Nanobody swaps against a winged helix-turn-helix transcriptional regulator

The target, a regulator from a Candidatus Saccharibacteria bacterium: MIKTNNVEILKALADETRLRLLSKIVDSKRPTLTCEIIDSCASFLELSQPTISHHINKLVLAGILNEHKQSKQKAYTLNFMLLESIGIDIAKLSNQ

The starting nanobody, numbered sequentially rather than by an antibody scheme: QVQLQESGGGLVQPGGSLRLSCSASGSVGIINEMGWYRQALGKQRELVANIMGLTLKYYIDSVKGRFTISRDNAKNMVYLQMNSLKPEDTAVYFCNADIIRRDNRRIIDEYWGQGTQVTVSS

This is the structural model for those sequences.
């Protein structure tokens, strides 16, 4: 279980689009990604909404993002401590 | 359940210093981020400083160079050292934390303290 979790986290991070999405979260004051911010990310990355949504879902399934409801929208919080627990500095990784 | 308790507020003269502390108690999971917000009379609550994970820090421009946030992970504490205080820093300061549940690491809950008053006046 623990071995599989670490591999799944690394697989979810090994993608240029997902690293760019995480960079947007890290740059925010309180890194919460909402549907409105997803529209901005989709435009920045020149990707469709379904494509961005698929990338977000991969991060959620790996536990890197926490999905929660905020009003009538989905919101996502970055799990910093999960990444730090396996030795990953997401601020450095996502800014490369 | 988790409770956040602030301390260290008070009355101080301009140019003075205060150190705010916030402790998390109860069934504290893994603290994902902690920070300080403030609310001046008649104003909206605003972020002041945040520490995300163990090392990533953010400050609003008006406090950069004067305020320092730090975290003691072993004690579940966050601190805000406030130097060179100005009358415009007068506000109720609130501790905020996002905490990962130990029984489900995919769940992050948000908590707020009750606030501590900081008054900067001669």
């Amino acid at each position: 279980m623990i071995k599989t979790n670490n591999v799944e986290i690394l697989k979810a991070l090994a993608d240029e689009t997902r690293l760019r999405l995480l960079s947007k979260i890290v740059d925010s004051k309180r890194p919460t990604l909402t549907c409105e911010i997803i529209d901005s990310c989709a435009s920045f990355l020149e990707l469709s909404q379904p494509t961005i949504s698929h990338h977000i879902n991969k991060l959620v399934l790996a536990g890197i993002l926490n999905e929660h409801k905020q009003s009538k929208q989905k919101a996502y919080t970055l799990n910093f401590m999960l990444l730090e627990s396996i030795g990953i500095d997401i601020a450095k990784l996502s800014n490369q | 359940q988790v409770q956040l308790q602030e301390s260290g507020g008070g009355l101080v003269q301009p140019g003075g210093s205060l150190r705010l502390s916030c402790s998390a108690s109860g069934s504290v999971g893994i603290i994902n981020e902690m920070g300080w917000y403030r609310q001046a009379l008649g104003k909206q609550r605003e972020l002041v400083a945040n520490i995300m994970g163990l090392t990533l820090k953010y400050y609003i421009d008006s406090v950069k160079g004067r305020f320092t946030i730090s975290r003691d992970n072993a004690k579940n504490m966050v601190y805000l050292q406030m130097n060179s205080l100005k009358p415009e820093d007068t506000a109720v300061y609130f501790c905020n934390a996002d905490i990962i549940r130990r029984d489900n690491r995919r769940i992050i809950d948000e908590y707020w303290g009750q606030g501590t008053q900081v008054t900067v006046s001669s």

The site on the target combined a loop carrying Lys29, Arg30 and Pro31, strands around Asn66 and Thr77, and a helix carrying Phe80, Met81 and Glu84. The nanobody's CDR1 and CDR2 covered the helix, CDR3 lay by the strands, and its Tyr37, Asn96, Asp98 and Glu110 converged on the target's Arg30. All structures here were modelled, so every effect on binding is a prediction, not a measurement. Each round changed the current lead, meaning the best design up to then, and was compared with it.

Round 1 tried I108V in CDR3, where isoleucine had rested against the target's Asn66 and Thr77. The modelled interaction got stronger, and the variant became the current lead. Valine kept those contacts, added the target's His68 and formed backbone-to-backbone hydrogen bonds with Glu67 and Lys69. The smaller side chain probably let CDR3 settle close enough to pair with the target strand.

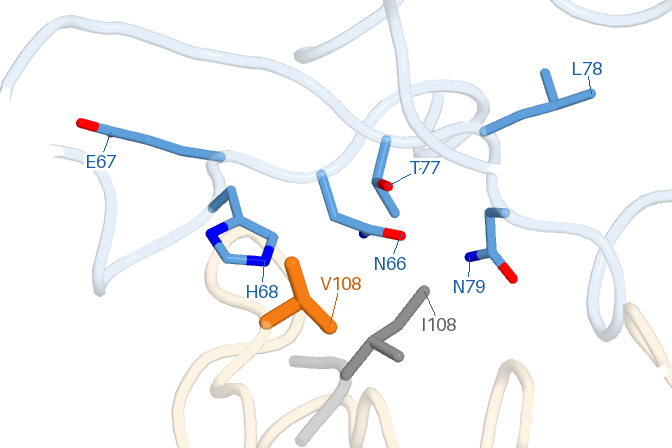
I108V by the target's Asn66, Glu67, His68 and Thr77, with the old side chain gray, the new one orange and target residues blue. Throughout, dashed lines are the polar contacts of just the one model drawn; a bond that most other predictions lack is treated as absent in the text.

Round 2 combined G53N+I100V+R106P. Gly53 in CDR2 had grazed the target's Phe80, Met81 and Glu84, while in CDR3 Ile100 had leaned on Asn66 and Arg106 had paired its backbone with Glu67. By the model, the variant was far less likely to bind, and it was dropped. It could not be placed confidently on the target. Asparagine may have crowded the helix, and proline lacks the backbone NH used in strand pairing, but the effects could not be separated.

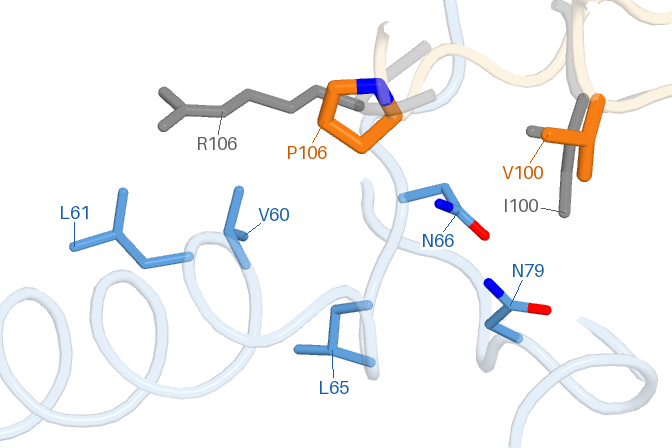
R106P and I100V laid onto the earlier pose, near the target's Val60, Leu61, Asn66 and Asn79.

Round 3 tested L56R in CDR2, where leucine had only brushed the target's Phe80, Glu84 and Ala91. Predicted affinity stayed about the same, so the current lead stood. Arginine was just as loosely engaged, near the target's Val26, Phe80 and Glu84, which suggested a peripheral position with room for either residue.

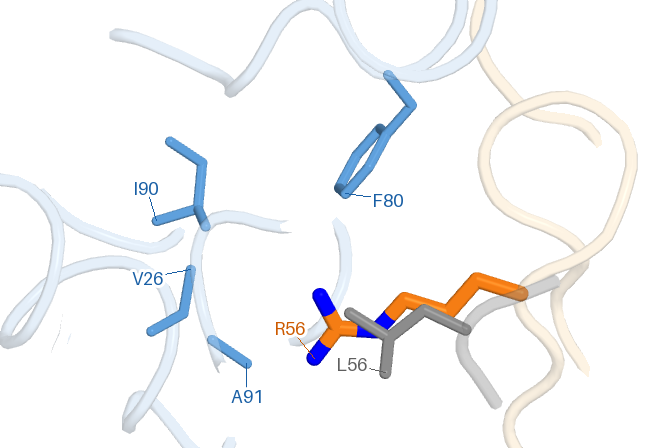
L56R with the target's Val26, Phe80, Ile90 and Ala91.

In round 4, G53D replaced the glycine that skimmed the target's Phe80, Met81 and Glu84. The swap was expected to hurt badly and was discarded. No reliable pose emerged. As the asparagine variant had also fared poorly, the simplest inference was a lack of room for a side chain, perhaps aggravated here by repulsion from the target's Glu84.

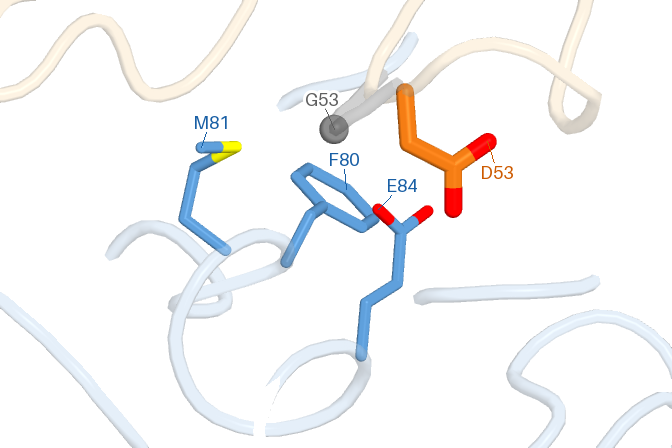
G53D laid onto the earlier pose, beside the target's Phe80, Met81 and Glu84.

Round 5 brought together L56R+D98L+R105P. Leu56 had lain lightly by the target's Phe80, Glu84 and Ala91. In CDR3, Asp98 by then only grazed the target's His68 and Thr77, and Arg105 had a backbone hydrogen bond to Asn66. The set was expected to enhance affinity, and all three swaps entered the current lead. Arg56 lay against the target's Phe80, while Leu98 and Pro105 made the same contacts as their predecessors. The nanobody's Glu33 also reached Phe80 and its Glu110 hydrogen-bonded to His68, though its Ile107 left Glu67. Proline may have stiffened CDR3, and leucine may have been easier to bury than aspartate. L56R had been neutral alone, but no single swap could be credited.

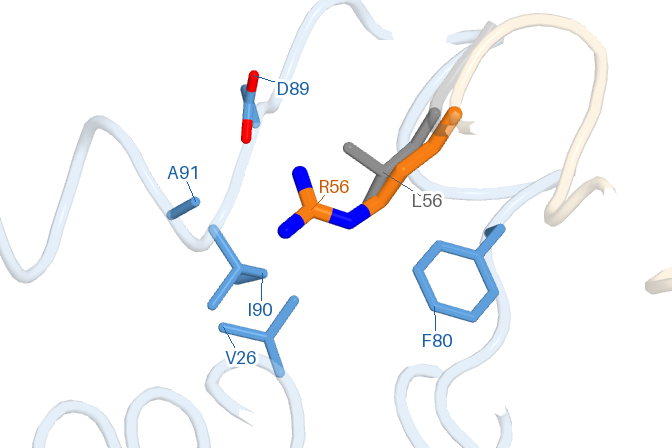
L56R near the target's Val26, Phe80, Asp89 and Ala91.

Round 6 made the swap I100T, at the CDR3 residue lying on the target's Asn66. The modelled interaction was essentially unchanged, and the swap was not kept. Threonine made only faint contact with Asn66, and the nanobody's Glu110 lost its bond to His68. New contacts from its Arg56 to the target's Val26 backbone and from its Arg106 to Leu61 may have compensated.

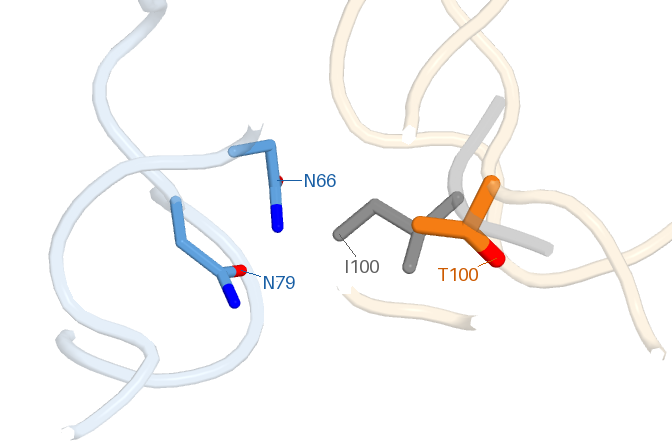
I100T beside the target's Asn66 and Asn79.

Round 7 examined L54F in CDR2, where leucine had sat on the target's Met81 and hydrogen-bonded through its backbone to Glu84. This was expected neither to help nor to hurt, so leucine stayed. Phenylalanine reproduced both interactions, suggesting that the spot accepted a larger hydrophobic group without rewarding it.

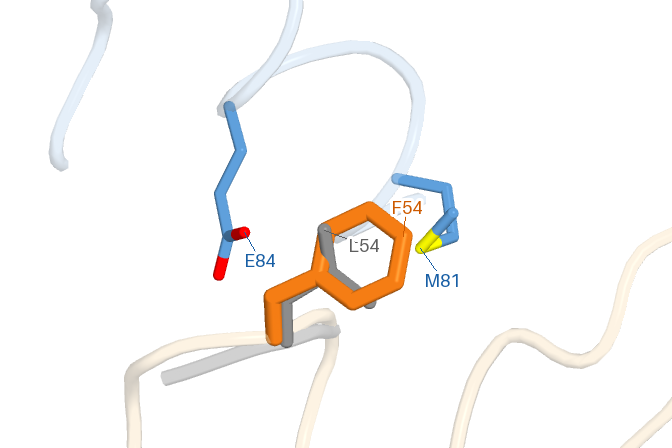
L54F with the target's Met81 and Glu84.

Round 8 altered CDR3 with R106T+I107D+E110T. Arg106 had touched the target's Val60 and paired with the Glu67 backbone, Ile107 had rested on Lys69, and Glu110 had hydrogen-bonded to His68. The modelled interaction got weaker, and the set was rejected. Thr106 barely reached the target, and Asp107 and Thr110 held no lasting contact. The nanobody's Val108 lost its pairing with Glu67, and its Thr55 lost a bond to Glu84. CDR3 had apparently loosened from the strand, which new contacts from Leu98 and Ile100 to the target's Thr77 and Asn79 did not offset.

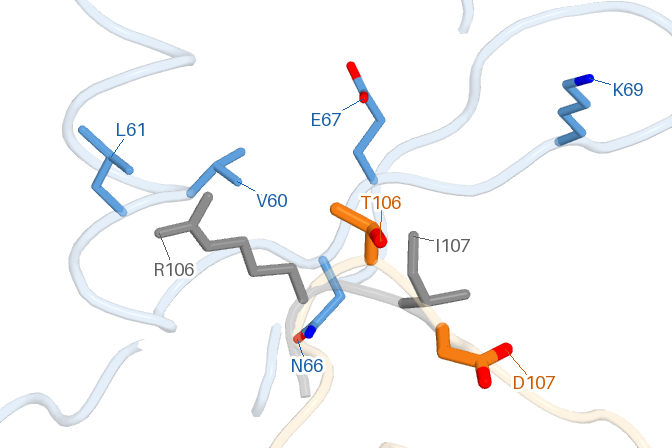
R106T and I107D near the target's Val60, Asn66, Glu67 and Lys69.

Round 9 turned to M52V in CDR2, where methionine had lain against the target's Phe80. The model made this variant more likely to bind, and it took over as the current lead. Valine touched both Pro31 and Phe80 of the target, and the nanobody's Asn50 and Arg56 hydrogen-bonded to the backbone of Lys29 and Val26, respectively. Its Asn32 and Glu33 no longer pressed on Phe80. A compact hydrophobic residue seemed to let CDR2 draw closer to the target loop.

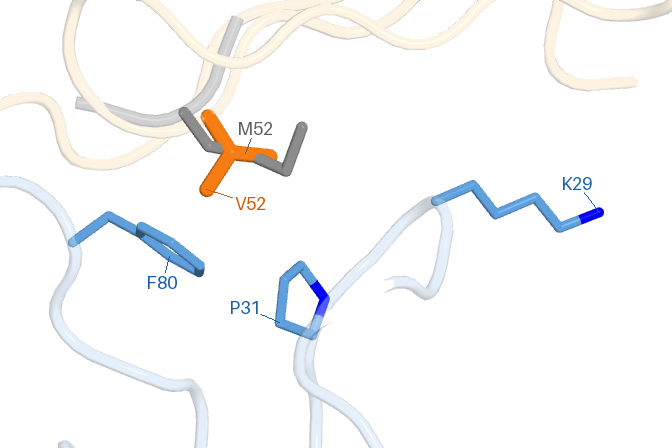
M52V among the target's Lys29, Pro31 and Phe80.

Round 10 introduced I31E in CDR1, where isoleucine had made glancing contact with the target's Met81. It was expected to reduce affinity sharply and was set aside. The model found no convincing placement. So light a contact hardly explained the loss, but isoleucine may have supported the shape of CDR1, or the new charge may have been unwelcome near the target's Met81 and Glu84.

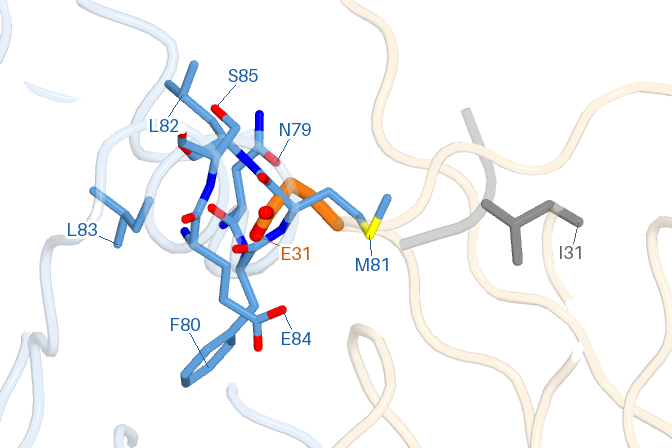
I31E laid onto the earlier pose, by the target's Phe80, Met81 and Glu84.

In round 11, I107T changed the CDR3 residue resting on the target's Lys69. The modelled interaction became much weaker, so isoleucine was retained. Threonine still lay against Lys69, and the contacts did not account for the drop.

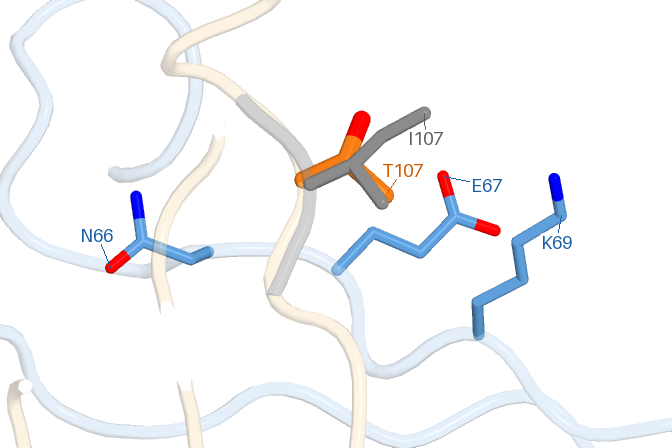
I107T with the target's Asn66, Glu67 and Lys69.

Round 12 tried T55K in CDR2, where threonine had hydrogen-bonded to the target's Glu84. The swap was expected to hurt and was not adopted. Despite its opposite charge, lysine scarcely met Glu84. The nanobody's Asn50, Val52 and Leu98 also lost their hold on the target's Lys29, Pro31 and Arg30. A short, well-placed hydroxyl probably anchored CDR2 better than a long, flexible amine.

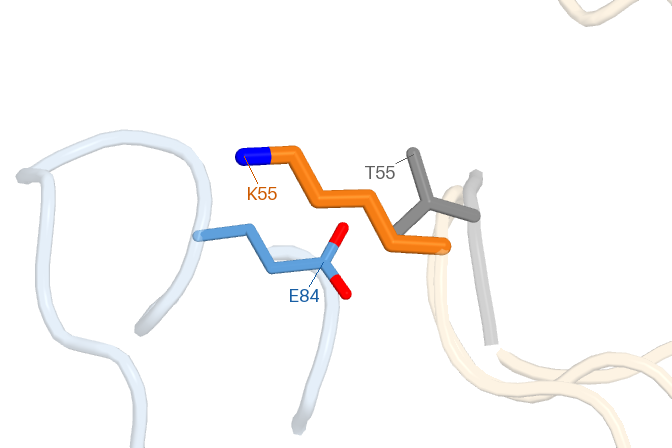
T55K next to the target's Glu84.

Round 13 tested L98V in CDR3, where leucine now lay against the target's Arg30. Binding became far less likely, by the model, and the current lead was unchanged. Valine left Arg30 and only brushed the target's Thr32 and Thr77, while the nanobody's Asn96 lost its hydrogen bond to Arg30. Valine is shorter and branches nearer the backbone than leucine or the original aspartate, so it may have failed to hold the arginine in place.

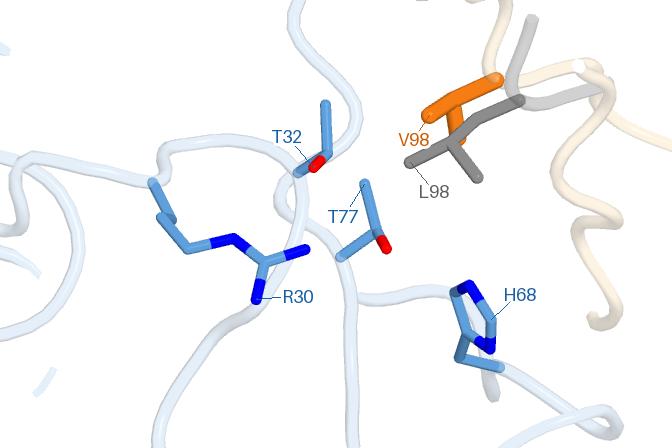
L98V among the target's Arg30, Thr32, His68 and Thr77.

Round 14 made the swap D109Q in CDR3, where aspartate had sat just within reach of the target's Lys69 and Gln70. This was expected to reduce affinity, and aspartate was kept. Glutamine actually lay more closely on Lys69, so the loss may have come from removing a negative charge near that lysine.

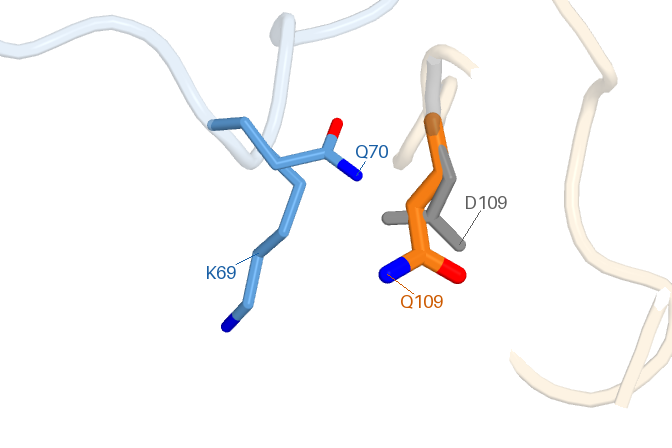
D109Q beside the target's Lys69 and Gln70.

Round 15 combined I30T+I31P+Y58I. In CDR1, Ile30 had rested on the target's Met81 and Ile31 had grazed it, while Tyr58 in CDR2 had lain along Lys29. The modelled interaction weakened greatly, and none of the swaps was carried on. The new residues kept similar contacts, but the nanobody's Glu33 lost its salt bridge to the target's Arg30, its Tyr37 lost a hydrogen bond to the same residue, and its Asn32 left Asn79. A reshaped CDR1 was a plausible cause, though Y58I could have contributed.

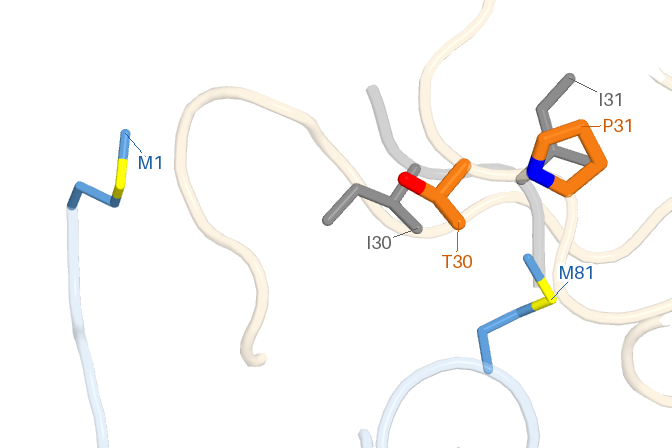
I30T and I31P near the target's Met1 and Met81.

Round 16 applied R101H+P105L+E110H to CDR3. Arg101 had skimmed the target's Lys69, and Pro105 had touched Ile2 and bonded through its backbone to Asn66. Glu110 had formed a salt bridge with the target's Arg30 and hydrogen bonds with His68 and Gln70. The set was expected to lower affinity steeply and was abandoned. None of the new residues held a stable contact, and the nanobody shifted. Its Glu33 moved from the target's Arg30 to Thr32 and Leu33, and its Tyr37 and Leu47 let go of Arg30 and Lys29. Losing the acid at 110 may have mattered, but that swap was not tested alone.

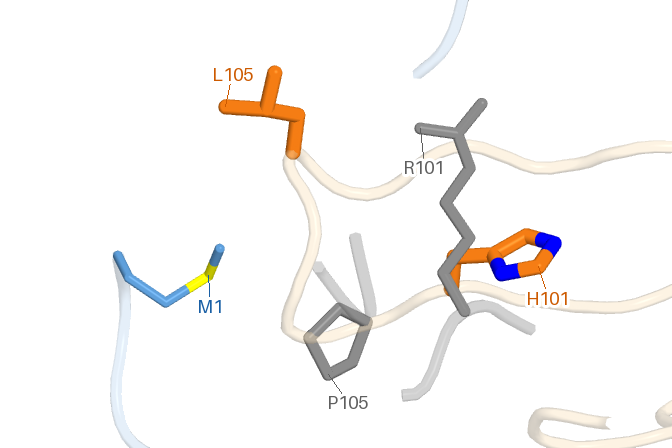
P105L and R101H with the target's Met1, the old binder laid onto the new pose.

Round 17 examined N50Y in CDR2, where asparagine had hydrogen-bonded to the backbone of the target's Lys29. The model rated the variant less likely to bind, so asparagine remained. Tyrosine instead lay on the target's Arg30 and hydrogen-bonded to it. That trade apparently did not repay the lost backbone bond, perhaps because Arg30 was already well surrounded.

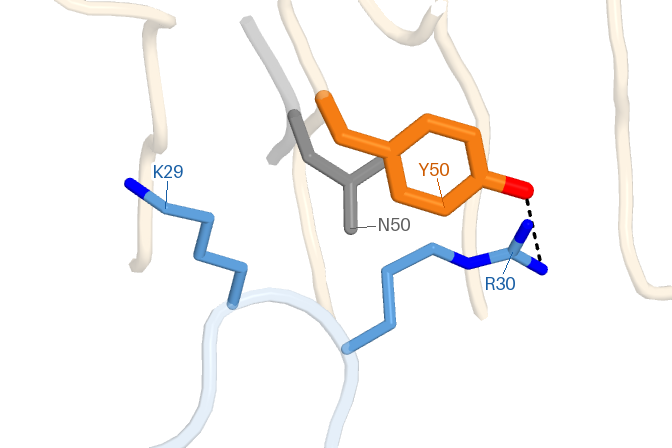
N50Y with the target's Lys29 and Arg30.

Round 18 tried I30P+R56L+D109I. Ile30 had rested on the target's Met81, Arg56 had touched Phe80 and bonded to the Val26 backbone, and Asp109 had lain loosely by Lys69 and Gln70. The combination was expected to hurt severely and was dropped. Its position on the target could not be modelled with confidence. Leu56 had been tolerated in earlier designs, so proline in CDR1 and the lost charge at 109 were the likelier, though unproven, causes.

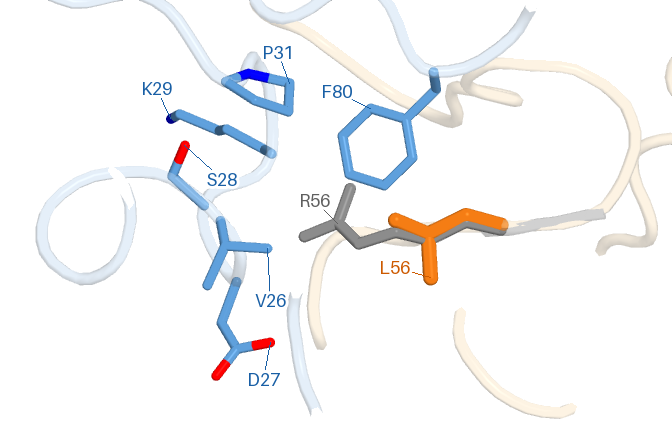
R56L laid onto the earlier pose, near the target's Val26, Lys29, Pro31 and Phe80.

The best design overall came from round 9 and carried M52V+L56R+D98L+R105P+I108V. By the model, it was far more likely to bind than the starting nanobody, and its interface was predicted with confidence.

Its sequence: QVQLQESGGGLVQPGGSLRLSCSASGSVGIINEMGWYRQALGKQRELVANIVGLTRKYYIDSVKGRFTISRDNAKNMVYLQMNSLKPEDTAVYFCNALIIRRDNPRIVDEYWGQGTQVTVSS

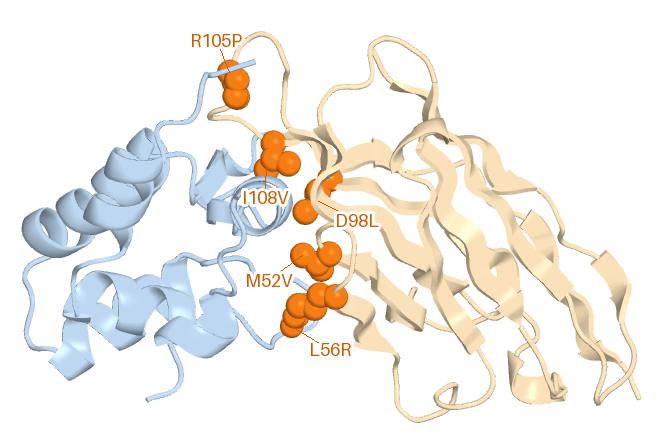
The whole final complex, with the target pale blue, the nanobody pale orange and side chains that differ from the start as orange spheres.

The predictions favored a binder that enclosed the target's Arg30, using acids at 33 and 110, hydrogen-bonding Tyr37 and Asn96, and leucine rather than valine at 98. Along the target's Asn66 to Lys69, they favored close backbone pairing through Arg106 and a small Val108, with hydrophobic Ile107 and acidic Asp109 near Lys69. Pro105 belonged to this arrangement, although its own contribution was never isolated.

At the target's helix and neighbouring loop, the predictions favored compact Val52 between Pro31 and Phe80, hydrophobic residues at binder positions 30 and 54 against Met81, and short polar side chains, with Asn32 and Asn50 bonding to target backbone and Thr55 to Glu84. Binder positions 54, 56 and 100 allowed some variation. The changes to avoid, by the model, were a side chain at 53, an acid at 31, a polar residue at 107, loss of the charge at 109, and long or bulky residues at 50 and 55. Prolines at 30, 31 and 106 were also suspect, though they appeared only alongside other swaps.